The target is a DUF892 family protein from Flavobacterium sp., and the sequence used here may be just one domain of it.

Target sequence: MITTKNNQPNQNKTDNSFQKHIESKNCNAFLDELIDIYNSEKNLNVTLPEMIKNAHDTETEKALTTHLKFTQEHIKRLEDFFVSINQPVN

The site lies on the target's helices and mixes hydrophobic side chains with polar and charged ones. The binder is a helical miniprotein of 94 residues.

Starting binder: EEKKILKKRIDDLIRMVKKLNFLVRDDDEDDELKEIIHQLLEIVKAFLEGFLKILQKKDPETIEEVKKSIKRRIKFFDKMLDDIIKKIDKKKSD

Backbone model:
Amino acid sequence: MITTKNNQPNQNKTDNSFQKHIESKNCNAFLDELIDIYNSEKNLNVTLPEMIKNAHDTETEKALTTHLKFTQEHIKRLEDFFVSINQPVN
Amino acid sequence: EEKKILKKRIDDLIRMVKKLNFLVRDDDEDDELKEIIHQLLEIVKAFLEGFLKILQKKDPETIEEVKKSIKRRIKFFDKMLDDIIKKIDKKKSD
Repeated sequence: MITTKNNQPNQNKTDNSFQKHIESKNCNAFLDELIDIYNSEKNLNVTLPEMIKNAHDTETEKALTTHLKFTQEHIKRLEDFFVSINQPVN
Repeated sequence: EEKKILKKRIDDLIRMVKKLNFLVRDDDEDDELKEIIHQLLEIVKAFLEGFLKILQKKDPETIEEVKKSIKRRIKFFDKMLDDIIKKIDKKKSD
């Protein structure tokens, strides 16, 4: 169960028709899933370098390095998407 | 063996994404909604293609953590694709 607190951030409203379209069409479930994936990718971006450093053999090192490469590409893809729809991410 | 099954699942999902992209282009609905769905499908496709590249590495089956991570993310994509399909089907109901 996701815990929701009474959080009232002071945010300036941004007039963005694409973002208003997403909110008015009830697309928040898709965005919540993408944000969860984004946070998971950001965590892997932090942890994968340590796993690569500690790899015990060359095959593991290569597989993890490939994983890191695509993790970084996925992060960029998601960040570009979030910018295009004016979606803040932490 | 498990790697082969996972790769086949990913290939099936990529084919589903391509089919959904085609169906969305044929829709006479709101251009803004079509663009949102198109962008979501392109993100899913990009992730799935990356997973295939990761799994194509010549590795022994000793990288179980990598396979488990990919399986978890595929479950998220399955749910997203189901939600997209339901939105497309609702528009066709009238």

Every structure and effect described here is a prediction, and none rests on a binding measurement. Each variant is made from, and compared with, the best design so far, called the template. The first template is the starting binder, which the model cannot place on the target with confidence.

The double mutation F76S/K87L, in the binder's third helix, is predicted to improve binding. A defined complex now appears, in which S76 rests against the target's E33 and hydrogen-bonds to it, while L87 lies against the target's K25. Serine offers a carboxylate a hydroxyl, which phenylalanine cannot, and leucine can pack along a lysine without repelling its charge. Either could matter, since they arrive together. Both enter the template.

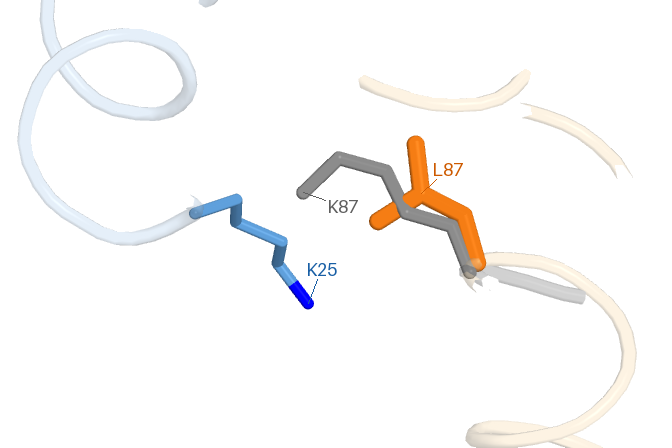
K87L near the target's K25 with the two designs superimposed, showing the old side chain in gray, the new one in orange and target residues in blue. These views use one predicted model apiece and draw its polar contacts as dashes; the discussion ignores those that don't recur across predictions.

K58Y/V66Q gives a better predicted binder. In a binder loop, K58 only grazed the target's E59, whereas Y58 packs against target residues K62, A63 and T66 and hydrogen-bonds to T66 and the backbone of K62. In the third helix, Q66 keeps valine's contact with the target's H67 and adds packing and a hydrogen bond to A63, the latter through its backbone. Both new side chains combine packing with polar bonding, which plausibly outweighs the contacts that binder residues I54 and K57 give up. The pair is carried forward.

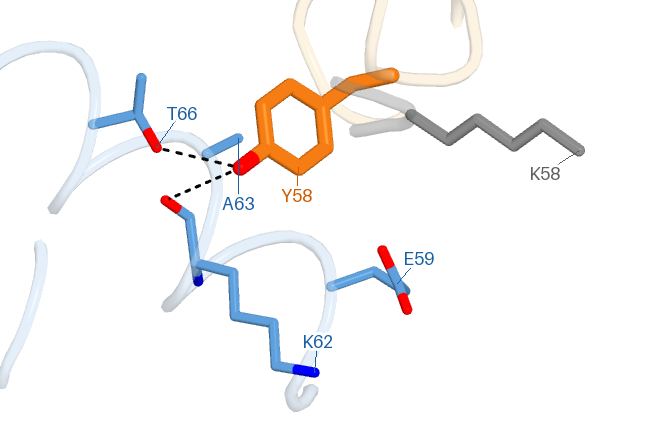
K58Y with target residues E59, K62, A63 and T66.

With K90D, the binder is less likely to bind, by the model. Neither side chain at this position, late in the third helix, holds a steady contact with the target. Yet the pose shifts, and hydrogen bonds are lost from binder E32 to target S17, from binder Q39 to target S84, and from the backbone of binder A46 to target H74. The charge reversal may act indirectly, but local contacts do not explain it. K90 stays.

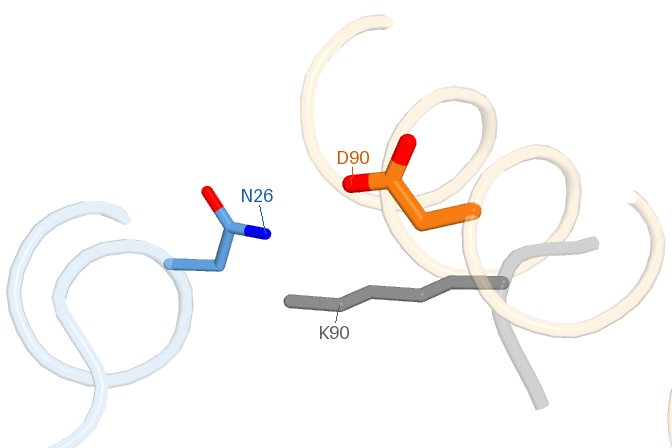
K90D with the target's N26.

R73S is predicted to impair binding severely. In the template, this third-helix arginine makes only glancing contact with the target's S40 and E41, but with serine there the model no longer settles on a complex. A long, positive side chain may suit this acidic stretch of the target more than its light contacts suggest. The template keeps R73.

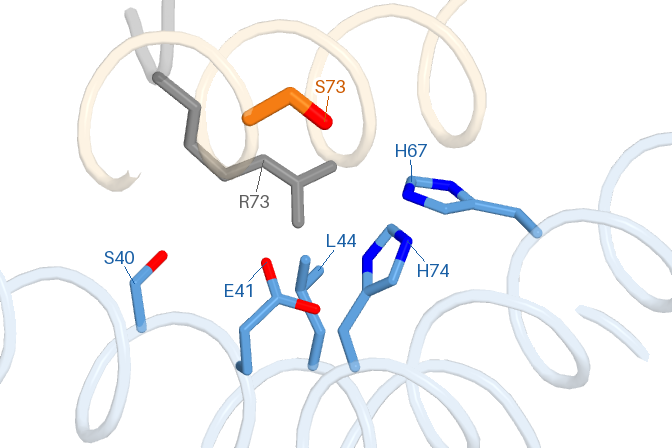
R73S with target residues S40, E41, L44, H67 and H74, the two designs superimposed.

The I84L variant is a poorer predicted binder. Either isomer at this third-helix position packs against the target's F30, and the loss appears far away, where binder Y58 no longer hydrogen-bonds to the backbone of target K62. The contacts offer no clear link between the two places. Even this conservative exchange has a cost, and I84 is retained.

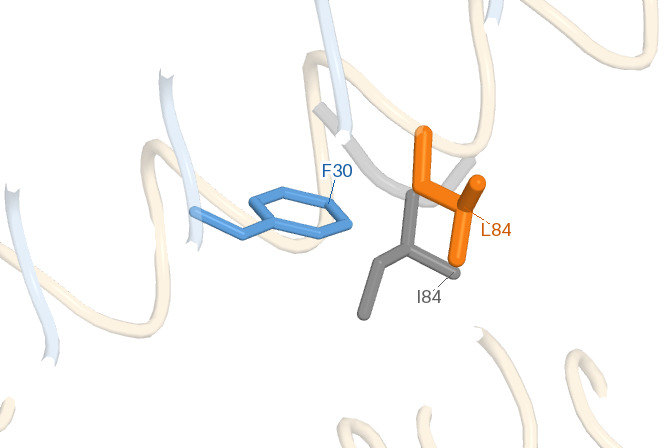
I84L with the target's F30.

E65M is predicted to impair binding. E65, in the third helix, has no stable target partner, and methionine only brushes the target's M51. Meanwhile binder Y58 loses both hydrogen bonds and its packing against target K62. It picks up the target's L64, and binder K57 regains target A63 and T66, but this looks like an unfavorable trade for a well-seated tyrosine. The mutation is dropped.

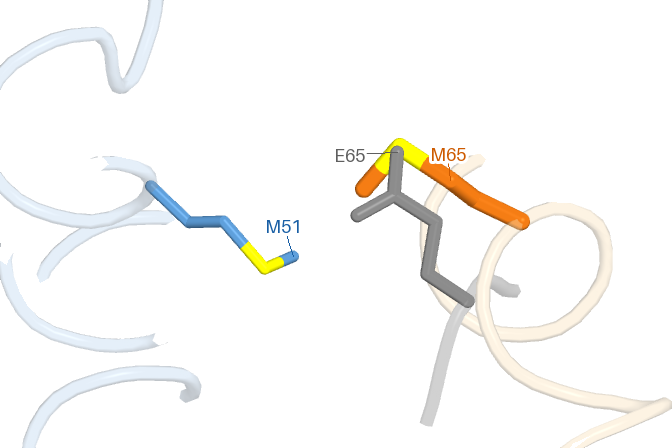
E65M with the target's M51.

G50S makes the design much more likely to bind, by the model. Glycine, in the second helix, scarcely reaches the target's F70. Serine packs against that ring and hydrogen-bonds to the target's H74, while the bond to H74 from the backbone of binder A46 disappears. Binder Y58 also gains contact with target E59, and binder Q66 stops packing on target A63. The likely reading is that serine fills a small gap and gives the histidine a partner, and it may steady the helix too, as glycine is a weak helix former. S50 joins the template.

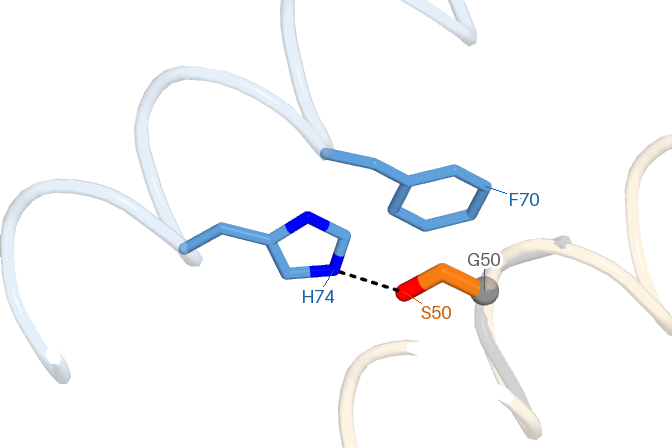
G50S with target residues F70 and H74.

I36M/I43D, both in the second helix, yields a far poorer predicted binder. In the template, I36 packs against the target's F18, and I43 against its L78 and F81. The variant has no reliable placement. Aspartate in a hydrophobic patch is the likelier culprit, because burying a charge is costly, but the methionine is not tested separately. Both isoleucines remain.

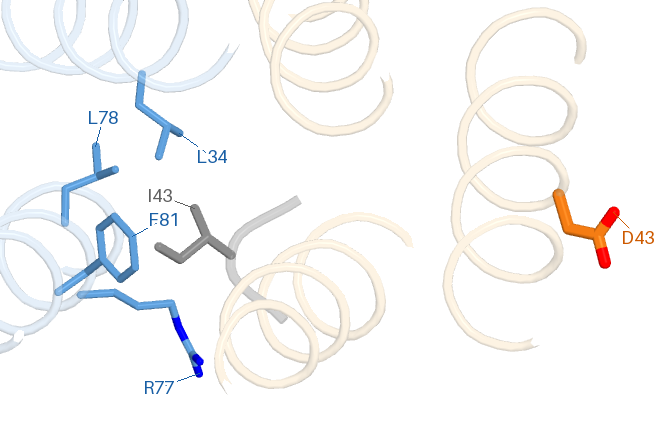
I43D with target residues L34, R77, L78 and F81, the two designs superimposed.

K53T leaves predicted binding about the same. Both lysine and threonine at this second-helix position lie against the target's F70, and binder E32 picks up a contact with target S17. The ring seems to need only some aliphatic surface here, with or without a charge. With no clear gain, K53 stays.

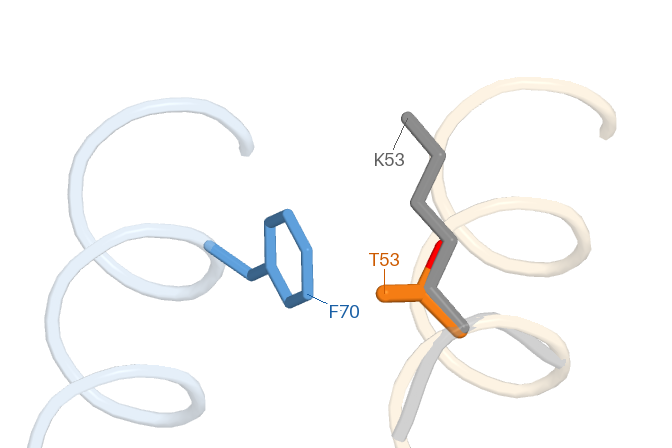
K53T with the target's F70.

D30Y is predicted to impair binding sharply. The aspartate sits in a binder loop and just touches the target's H21, and with tyrosine no convincing complex forms. So slight a contact does not account for the result. Aspartate may help shape the loop, or a ring may fit badly there. The template is unchanged.

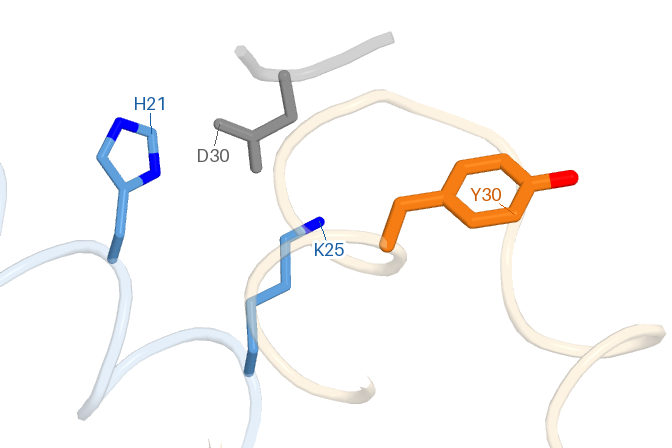
D30Y with target residues H21 and K25, the two designs superimposed.

The L87R variant is less likely to bind, by the model. In the current template, leucine packs against the target's K25 and F30, whereas arginine finds no lasting partner. The pose shifts, and although binder residues S50 and K57 gain packing, Y58 loses its contacts with target E59 and K62. This suggests that the far end of the third helix is better held by a hydrophobic side chain than by a positive one beside a target lysine. L87 is kept.

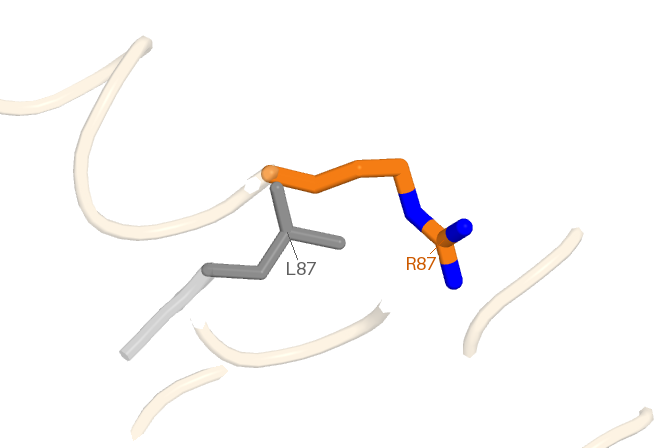
L87R on the binder, with the two designs superimposed.

Q39L produces a much poorer predicted binder. From the second helix, glutamine packs against the target's F81 and hydrogen-bonds to its S84. With leucine, the model cannot place the binder confidently. Leucine might suit the ring but cannot bond to the serine, so the amide probably helps fix the helix in position. Q39 stays.

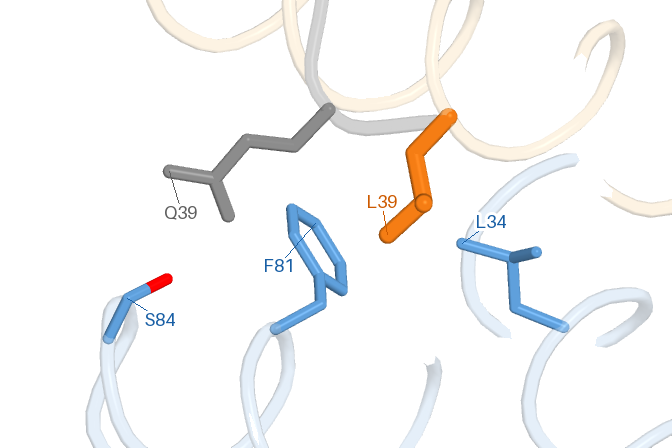
Q39L with target residues L34, F81 and S84.

Together, D30H/K90R are predicted to impair binding. In the binder loop, histidine loses aspartate's light contact with target H21, while R90 just reaches the target's N26, where lysine had no steady partner. Elsewhere, binder Y58 lets go of target E59, and binder T62 of target T60. The effect cannot be assigned to either mutation, though this is another ring at binder position 30 that brings no evident benefit. Neither is adopted.

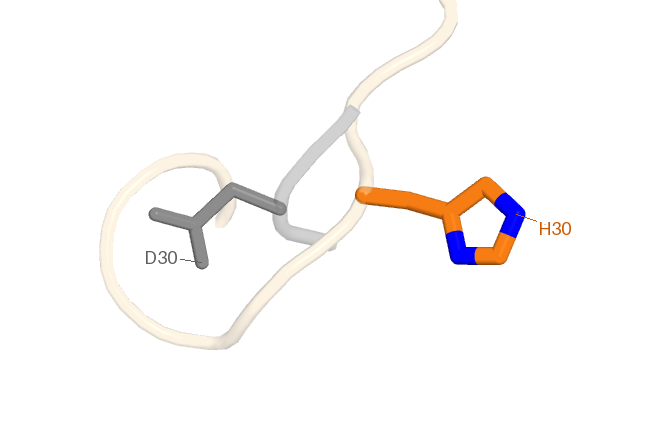
D30H on the binder, with the two designs superimposed.

With S50L/M80Y, the design is far less likely to bind, by the model. In the template, S50 contacts the target's F70 and H74, and M80, in the third helix, packs against the target's E33 and L34. The variant has no well-defined pose. Leucine removes a hydrogen bond and adds bulk, while tyrosine puts a rigid ring in place of a flexible chain. Either could crowd the interface, and both are discarded.

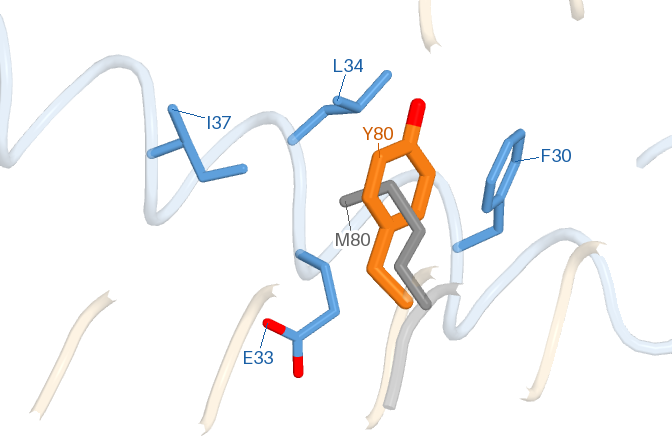
M80Y with target residues F30, E33, L34 and I37.

Q39M/L87D is predicted to impair binding greatly. The template's Q39 engages target F81 and S84, and its L87 engages target K25 and F30, but the variant finds no dependable position. Methionine, like leucine before it, lacks the amide, and aspartate, like arginine, puts a charge where leucine packed. Both fit the earlier results, although their shares cannot be separated. The template stands.

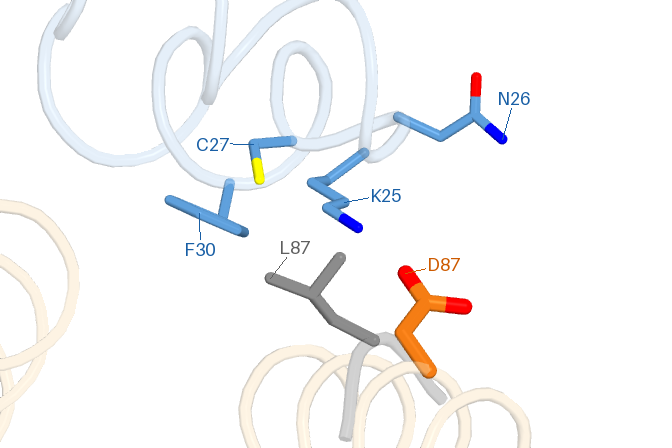
L87D with target residues K25, N26, C27 and F30, the two designs superimposed.

The S69H variant is a better predicted binder. Serine at this third-helix position has no consistent target contact. Histidine reaches across to hydrogen-bond with the target's E41 and packs against its L44 and H67. An imidazole ring offers both a flat surface and a hydrogen-bond donor, which probably suits this mixed patch. The mutation is kept.

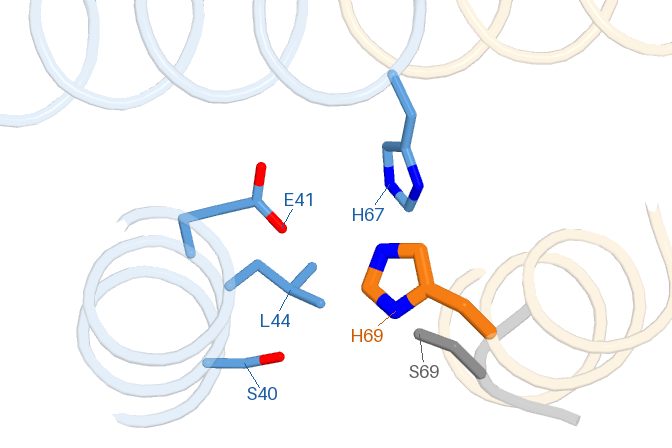
S69H with target residues S40, E41, L44 and H67.

This variant is the best design overall. It carries G50S/K58Y/V66Q/S69H/F76S/K87L, has a confidently modelled interface, and is a far better predicted binder than the start.

Final binder: EEKKILKKRIDDLIRMVKKLNFLVRDDDEDDELKEIIHQLLEIVKAFLESFLKILQKYDPETIEEQKKHIKRRIKSFDKMLDDIIKLIDKKKSD

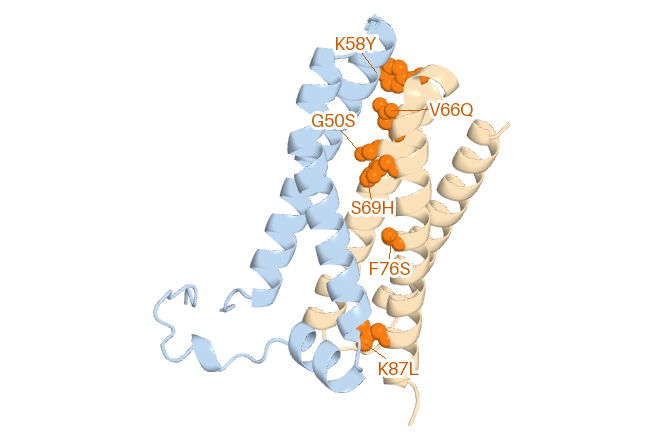
The whole final complex, with the target in pale blue, the binder in pale orange and the side chains that differ from the start as orange spheres.

For this target, the predictions favor two binder helices that lay hydrophobic side chains on its nonpolar surface. In the second helix, binder I36, L40, I43 and F47 together cover target F18, F30, L34, I37, L78 and F81. In the third, binder F77 and M80 meet target I37 and L34, and position 87, which finally rests on target C27, does best with leucine among the residues tried.

Around this core, the predictions favor side chains that both pack and hydrogen-bond. Binder Q39 pairs with target S84, the small S50 with target H74, H69 with target E41, and S76 with target E33, while the loop's Y58 bonds to target T66 and the backbone of K62. Binder R73 supplies length and positive charge, and in the final complex forms a salt bridge with target D36 and a hydrogen bond to target S40.

On the binder, the predictions argue against removing the amide at 39, shortening 73 to serine, placing a charge at 87 or putting a ring at 30. Charge at 43 and added bulk at 50 or 80 are also suspect, though seen only in double mutants. Changes that unseat Y58 tend to cost predicted binding, and positions with little direct contact, such as 65 and 90, cannot be assumed free to vary.